# Mutating a nanobody against an Ammoniphilus phosphatase domain protein

The target was the tyrosine specific protein phosphatases domain-containing protein from Ammoniphilus.

Target sequence: MDRVKYNTLIPARIYIGSENDAQDMVDIAQCDVIIDLREEATRPSFSSENSRWIHIPLKDHITGQEALVREAIRTVTELYHQDKKIGIHCASGVCRTATIAIGVLIELKICKKMKEALEFVEMSRKQTALHPSLKKTLQNLYK

Starting nanobody, numbered sequentially along the chain: EVQLVESGGGVVQPGGSLRLSCVASRIDISNNLMAWYRQTPGNQRDWLATILTDGRTAYADSVKGRFTVSRDNAKNTVYLQMNSLRPEDTALYYCRDLLGDYWGQGTLVTVSS

Co-folded model of the target and the binder:
């Protein structure tokens, strides 16, 4: 039995992983929606007739993406409030995914500040590696 | 119901240009990310371009430098300006709002026989 490589951010509601985890988030976690943060992608990394692919083309390791990051966080929180089960991934699931996960935890009031949210994401997915450029982007959004 | 209506497709020679339009109704595009896709027979739809609410844009590598997405919020319309068209750009072109599950009918672009 293969072990899943995605991680649980919010049990039964939000999962995080790499592009290689997208199919398992559909098949095993049964996500209704997959949020794909890869600017470099033009197609989903999963096949499903029932799961929605939402593409938010976030660049890795680049500053100045506050508007796109805000839109991504809003998208996830709106879907969460619609009772959707959500998978979030980028290529490796360690930077762009962590960036959005941090914002989502703050917006859902599960965490109050960035430090708490980052630690939460790191506990959920130990390979998390938030690059200074996207950390700066989050600091500009959440002070 | 939300509607997205694509238009402006047609037959054009290689190297030519076309401007596609996507007119939205019952959704305010000024508050939504909008995107363009295309589909060739037997393949999935491919993402081409996204325009943010603040007007910033992102493009797939295959169209960077040749295609430009823009919006006119007053007309509730998104545009795709396609320059330097190639035979491989022949496809059915769609626009979509990011949060909705709405696809228009598409508009067919054929780049020269």
């Amino acid at each position: 039995m293969d072990r899943v490589k995605y991680n649980t951010l919010i049990p039964a509601r939000i999962y995080i992983g790499s592009e290689n985890d997208a199919q398992d988030m559909v098949d095993i976690a049964q996500c209704d929606v997959i949020i794909d943060l890869r600017e470099e992608a033009t197609r989903p990394s999963f096949s499903s007739e029932n799961s929605r692919w939402i593409h938010i083309p976030l660049k890795d390791h680049i500053t100045g993406q506050e508007a796109l990051v805000r839109e991504a966080i809003r998208t996830v929180t709106e879907l969460y409030h619609q009772d959707k089960k959500i998978g979030i991934h980028c290529a490796s699931g360690v930077c762009r995914t962590a960036t959005i996960a941090i914002g989502v935890l703050i917006e859902l009031k599960i965490c109050k500040k960035m430090k708490e949210a980052l630690e939460f994401v790191e506990m959920s997915r130990k390979q998390t590696a938030l690059h200074p450029s996207l950390k700066k982007t989050l600091q500009n959004l959440y002070k | 119901e939300v509607q997205l209506v694509e238009s402006g497709g047609g037959v054009v020679q290689p190297g030519g240009s076309l401007r596609l339009s996507c007119v939205a109704s019952r959704i305010d595009i000024s508050n939504n990310l909008m995107a363009w896709y295309r589909q060739t027979p037997g393949n999935q739809r491919d993402w081409l371009a996204t325009i943010l609410t603040d007007g910033r844009t992102a493009y797939a590598d295959s169209v960077k430098g040749r295609f430009t997405v823009s919006r006119d919020n007053a007309k509730n319309t998104v545009y795709l300006q396609m320059n330097s068209l190639r035979p491989e750009d022949t496809a059915l072109y769609y626009c979509r709002d990011l949060l909705g599950d709405y696809w228009g009918q598409g508009t067919l672009v054929t780049v020269s026989s």

Everything said here about binding was inferred from predicted structures, with nothing measured.

1. The first mutant put lysine in place of Arg96, glutamate in place of Leu98 and tryptophan in place of Asp101, all in the nanobody's CDR3 loop. Arg96 had grazed target Arg52 and Trp53, Leu98 had rested against target Ile54 and Ile56, and Asp101 had lacked a steady partner. The set was predicted to stabilize the complex and became the template, the design on which further mutations were made. Lys96 and Glu98 hydrogen-bonded to the target backbone at Trp53 and His55 respectively, while Trp101 lay against target Arg52, Trp53 and Ile54. This hold on a target strand probably outweighed contacts lost elsewhere, though no single mutation could be credited.

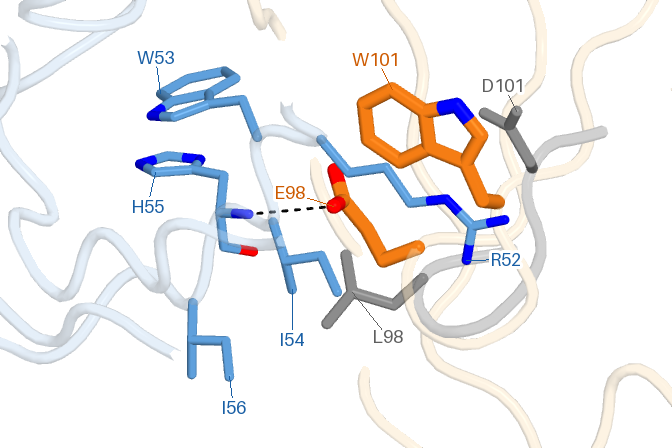
Glutamate in place of Leu98 and tryptophan in place of Asp101 beside target Arg52 to Ile56, with old side chains gray, new ones orange and target residues blue. Throughout, dashed lines are the polar contacts of just the one model drawn; a bond that most other predictions lack is treated as absent in the text.

2. Next came serine in place of Asn32, a CDR1 residue with no lasting target contact. The predicted effect was positive, and the mutation was kept. Ser32 had no steady partner either, but neighboring Leu33 now reached target Ile56, so the smaller side chain may have helped the loop settle.

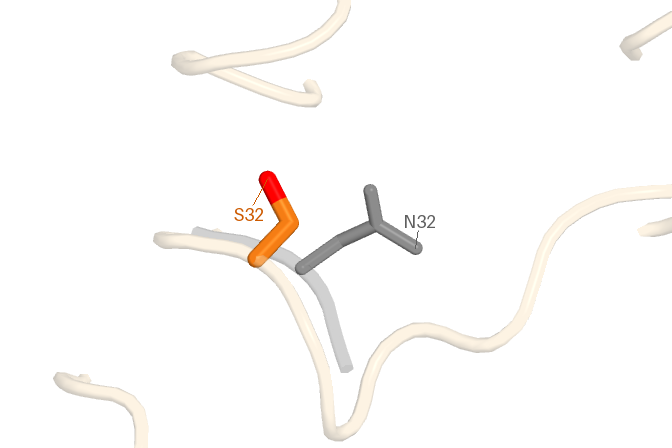
Serine in place of Asn32, with no target residue near enough to draw.

3. This mutant carried methionine in place of Glu98 and isoleucine in place of Leu99. Glu98 had touched target Ile54 and His55, bonding to the latter's backbone, and Leu99 had leaned on target Thr75. The pair was expected to hurt badly and was dropped. The nanobody could no longer be placed reliably on the target. Methionine's inability to replace glutamate's hydrogen bond was a plausible cause, but isoleucine may have contributed.

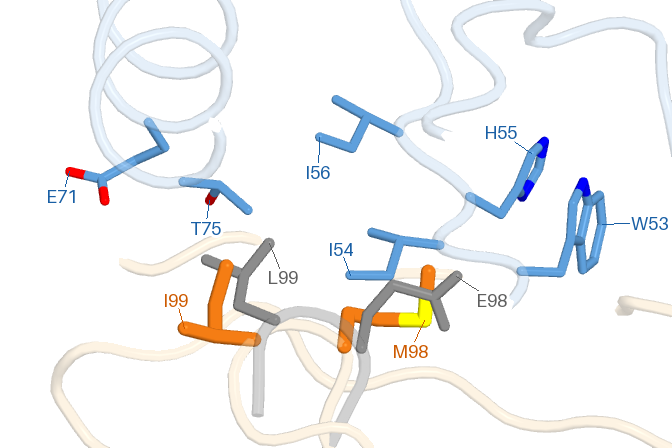
Methionine in place of Glu98 and isoleucine in place of Leu99, overlaid on the template's pose near target Ile54, His55 and Thr75.

4. Lysine in place of Leu52, in CDR2, came with tryptophan in place of Leu99. The leucines had touched a target helix at Leu68 and Thr75 respectively. The predicted effect was strongly negative, and the template stood. The nanobody took a different position, with Lys52 forming a salt bridge to target Glu122 and hydrogen bonds to the target backbone at Lys126 and Thr128. Trp99 met target Leu130, His131 and Pro132. The original site may not have accommodated the added charge, the bulk or both.

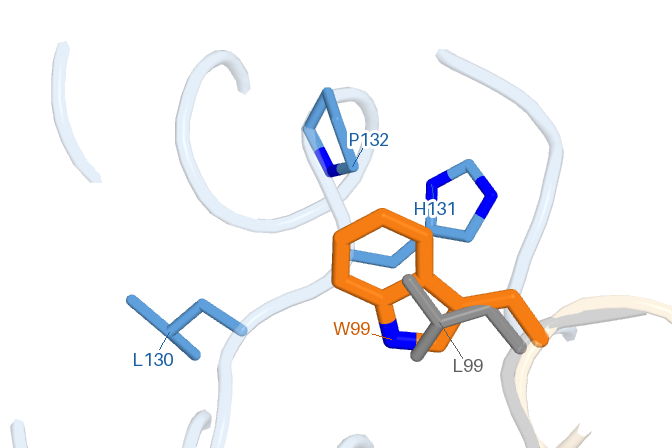
Tryptophan in place of Leu99 near target Leu130, His131 and Pro132, with the template overlaid on the mutant's pose.

5. Alanine in place of Leu52 shortened the side chain that had rested on target Leu68. It was predicted to destabilize the complex severely, and the mutant was set aside. No dependable binding arrangement emerged, suggesting that this template relied on leucine's nonpolar reach toward the helix.

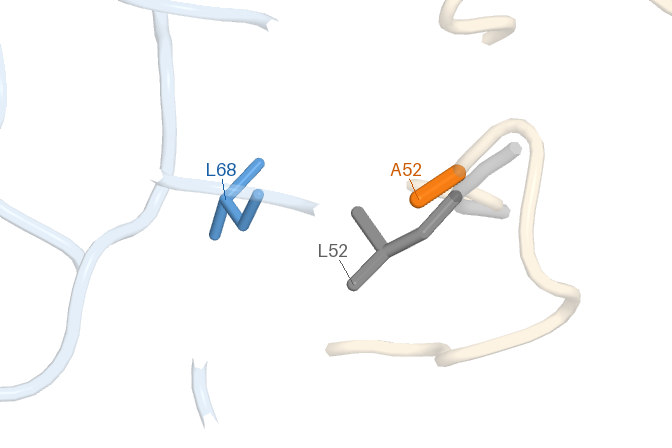
Alanine in place of Leu52, overlaid on the template's pose beside target Leu68.

6. Alanine in place of Leu52 was then combined with valine in place of Arg56. In the template, Leu52 touched target Leu68 and Arg56 hydrogen-bonded to the backbone of target Gly64. The pair was expected to help, and both mutations were carried forward. Ala52 kept the contact with target Leu68, while Val56 only brushed target Gly64. Valine was the sole difference from the previous mutant, so it accounted for the rescue. Perhaps removing the long, charged arginine let CDR2 sit where alanine could reach the helix.

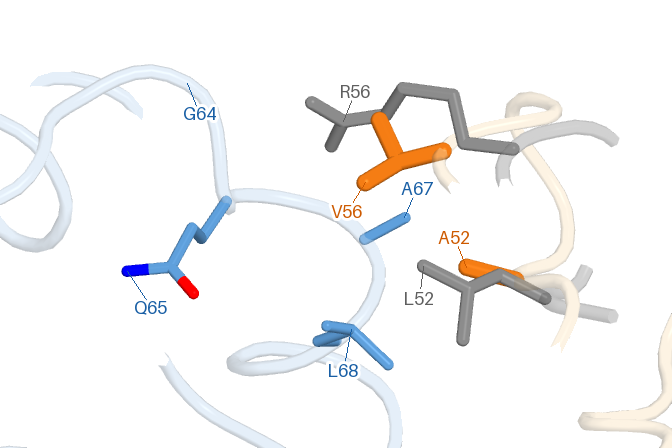
Alanine in place of Leu52 and valine in place of Arg56, near target Gly64, Ala67 and Leu68.

7. Glycine went in place of both Asp54 and Trp101. Asp54 had touched target Ala67, while Trp101 had lain against target Arg52 and Ile54 and bonded to the backbone of target Trp53. The predicted effect was neutral, leaving the template unchanged. Gly54 had no stable contact and Gly101 only skimmed target Arg52. Val56 gained contact with target Ala67 and Leu68 as binder Leu33 and Ala52 left Leu68. Either this repacking compensated or the removed side chains had contributed little.

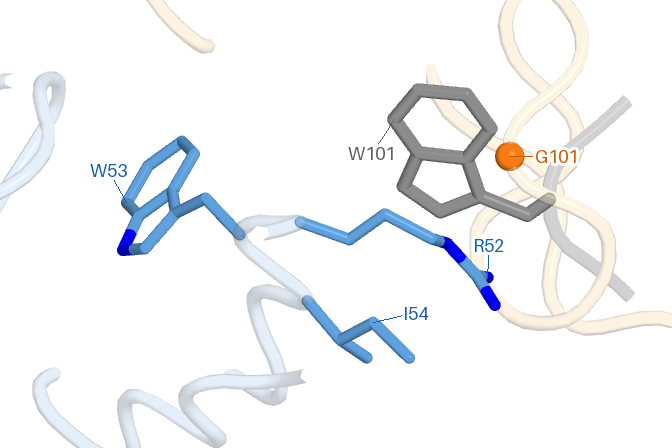
Glycine in place of Trp101, beside target Arg52, Trp53 and Ile54.

8. This mutant had histidine in place of both Thr53 and Glu98, plus phenylalanine in place of Trp101. Thr53 had touched target Glu71, and the other two had lain along the target strand, bonded to its backbone. The combination was predicted to destabilize the complex greatly and was discarded. His53 hardly reached target Glu71, His98 retained only target Ile54, and Phe101 only target Arg52. Both hydrogen bonds to the strand were gone. Since glycine had been tolerated at binder position 101, the loss at 98 seemed the likelier culprit, although it was not isolated.

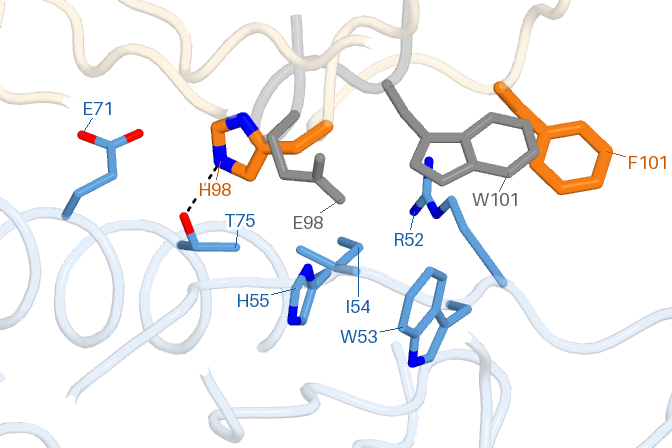
Histidine in place of Glu98 and phenylalanine in place of Trp101, near target Arg52 to His55.

9. Arginine in place of Thr50 was paired with histidine in place of Val56. Thr50 had sat against target Pro57, and Val56 had been just within reach of target Gly64. The predicted effect was sharply negative, so neither was kept. With no reliable placement of the nanobody, contacts could not explain the result, though two larger side chains may have crowded CDR2.

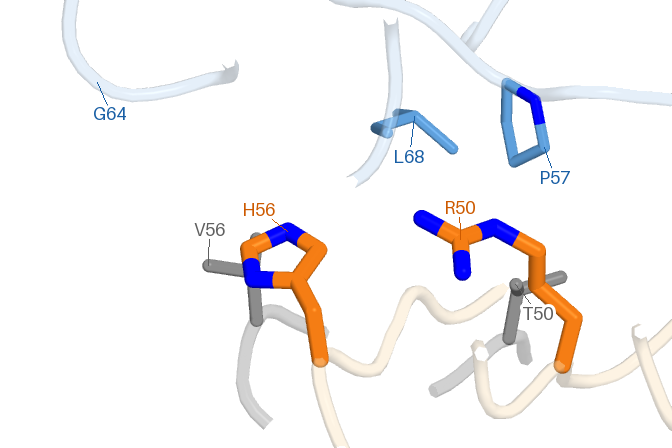
Arginine in place of Thr50 and histidine in place of Val56, near target Pro57, Gly64 and Leu68.

10. Glutamine in place of Lys96 changed the residue that bonded to the backbone of target Trp53. This was expected to hurt a great deal, and lysine stayed. Gln96 found no steady partner, Glu98 lost its hold on target His55, and Thr53 parted from target Glu71. Lysine's long side chain and charged amine suit a backbone carbonyl, and that bond probably helped position nearby contacts too.

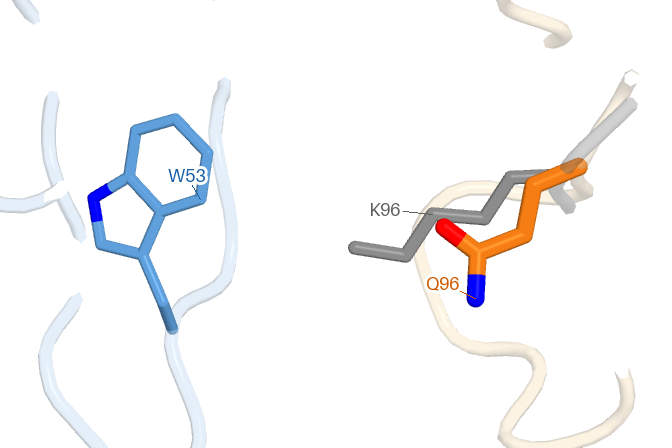
Glutamine in place of Lys96, beside target Trp53.

11. Tyrosine in place of Trp101 exchanged the ring that lay against target Arg52 and Ile54 and bonded to the backbone of target Trp53. Predicted stability was about the same, and the template kept tryptophan. Tyr101 reproduced all those contacts, presumably because it also combines an aromatic face with a hydrogen-bond donor.

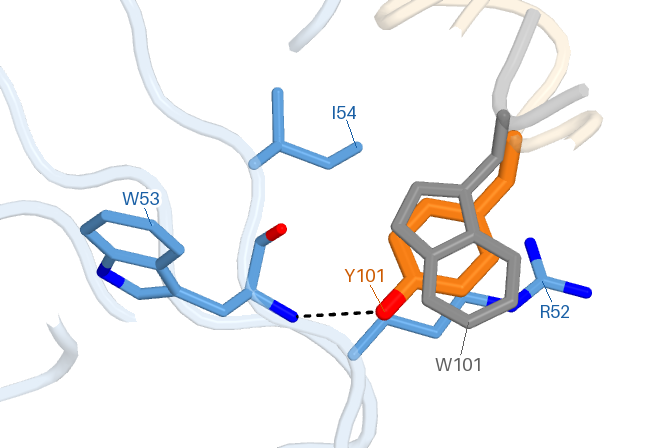
Tyrosine in place of Trp101, beside target Arg52, Trp53 and Ile54.

12. Leucine in place of Glu98 restored the starting residue where glutamate had touched target Ile54 and bonded to the backbone of target His55. The reversion was predicted to destabilize the complex heavily and was not adopted. No trustworthy arrangement of the two proteins remained. Leucine had fitted against the strand in the starting design, but this template apparently depended on glutamate's carboxylate, a good acceptor for a backbone NH. That also fitted the mutants carrying methionine or histidine here.

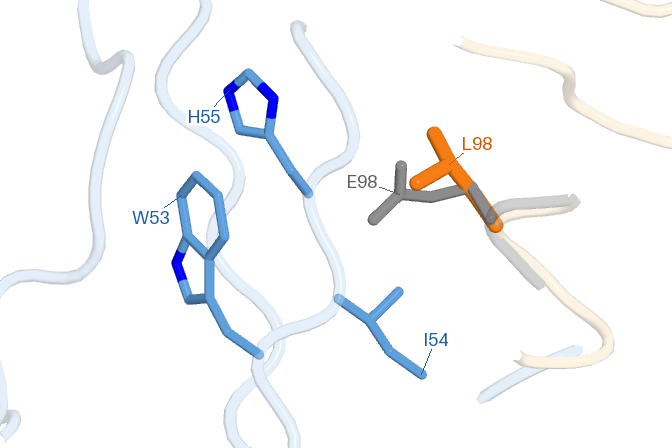
Leucine in place of Glu98, overlaid on the template's pose near target Trp53, Ile54 and His55.

13. Aspartate in place of Asn31 came with phenylalanine in place of Leu99. The backbone of Asn31 had bonded to target Arg74, and Leu99 had nestled against target Ile56 and Thr75. The predicted effect was negative, and both were dropped. Asp31 preserved the backbone bond. Phe99 touched target Thr75 and Glu78 but no longer Ile56, and binder Leu33 lost target Leu68. The ring may have fitted less well between strand and helix, though aspartate could have shared the blame.

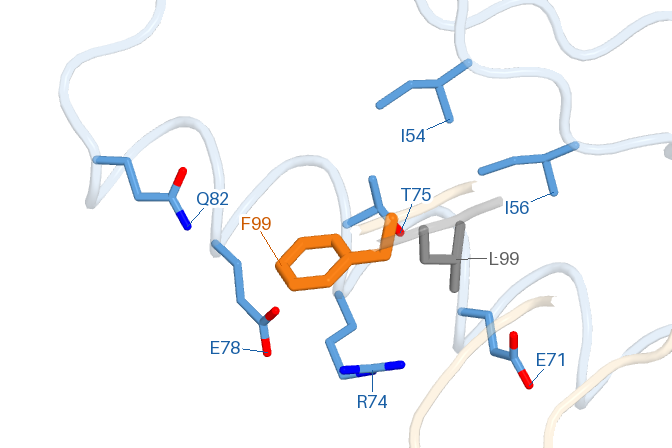
Phenylalanine in place of Leu99, near target Ile56, Thr75 and Glu78.

14. Lysine in place of Thr53 put a positive charge where threonine had touched target Glu71. It was expected neither to help nor to hurt, and threonine remained. Lys53 formed a salt bridge with that glutamate but also approached the positive target Arg74, while binder Leu33 lost target Leu68. Repulsion and lost packing probably offset the new attraction.

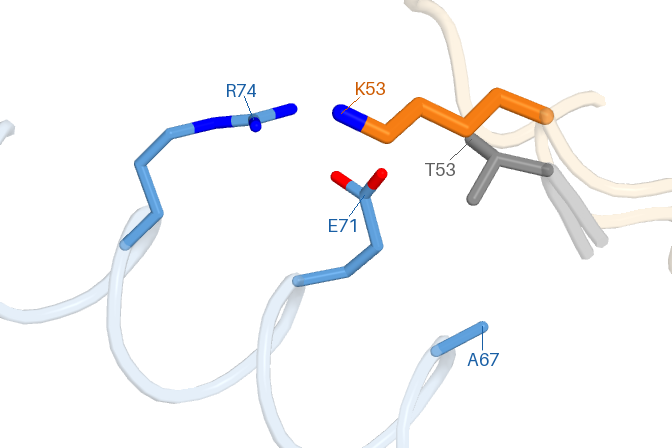
Lysine in place of Thr53, near target Ala67, Glu71 and Arg74.

15. Glutamine in place of Thr57 altered a CDR2 residue that only grazed target Lys59. The predicted effect was negligible, and the template was retained. Gln57 made the same glancing contact, suggesting that this position lay too near the edge of the interface for the swap to matter.

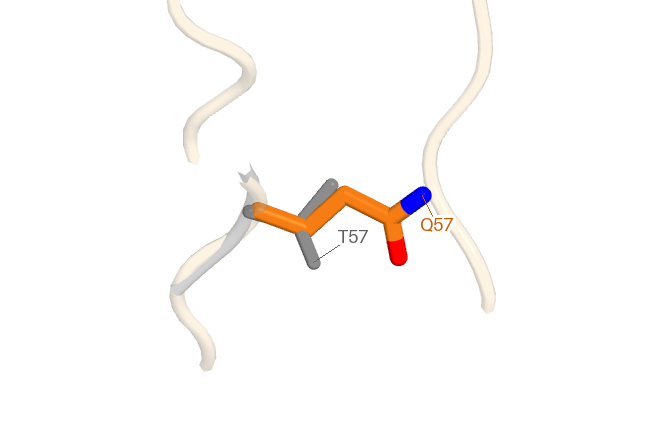
Glutamine in place of Thr57, with no target residue near enough to draw.

The best design overall was mutant 6, predicted to form a far more stable complex than the starting nanobody. It had accumulated Ser32, Ala52, Val56, Lys96, Glu98 and Trp101.

Final sequence: EVQLVESGGGVVQPGGSLRLSCVASRIDISNSLMAWYRQTPGNQRDWLATIATDGVTAYADSVKGRFTVSRDNAKNTVYLQMNSLRPEDTALYYCKDELGWYWGQGTLVTVSS

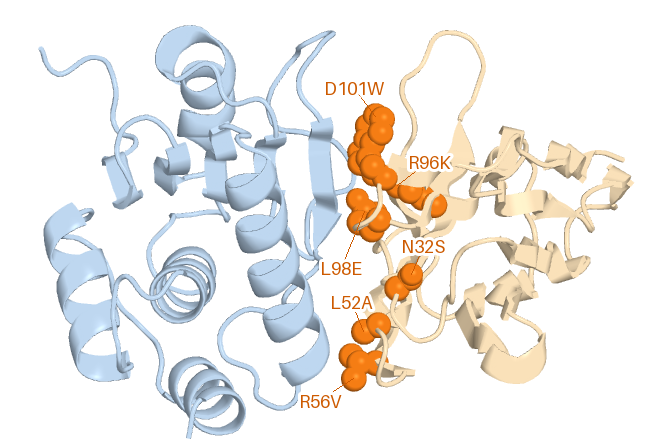
The final complex, with the target pale blue, the nanobody pale orange and side chains that differ from the start as orange spheres.

The predictions favored a binder that hydrogen-bonded to the backbone of the target strand, through Lys96 to target Trp53 and Glu98 to target His55. Replacing either alone was very costly. Binder position 101 was more forgiving, accepting tyrosine and, alongside a second mutation, glycine. Leucine was favored at binder position 99, spanning target Ile56 and Thr75, although its alternatives were only tried with other mutations.

Near target Leu68, the predictions favored the compact, nonpolar binder pair Ala52 and Val56, while Ser32 seemed to help indirectly. The nanobody framework supplied further contacts that no mutation tested: Tyr37 with target Trp53, Trp47 with target Thr42, His55 and Pro57, and salt bridges from Asp46 to target Arg43 and from Lys64 to target Glu39.

In the binder, the predictions argued against giving up Lys96 or Glu98, shrinking Leu52 while Arg56 remained, enlarging positions 50 and 56 together and, less certainly, placing an aromatic ring at 99. They also gave no reward for a salt bridge to target Glu71 that brought the new charge close to target Arg74.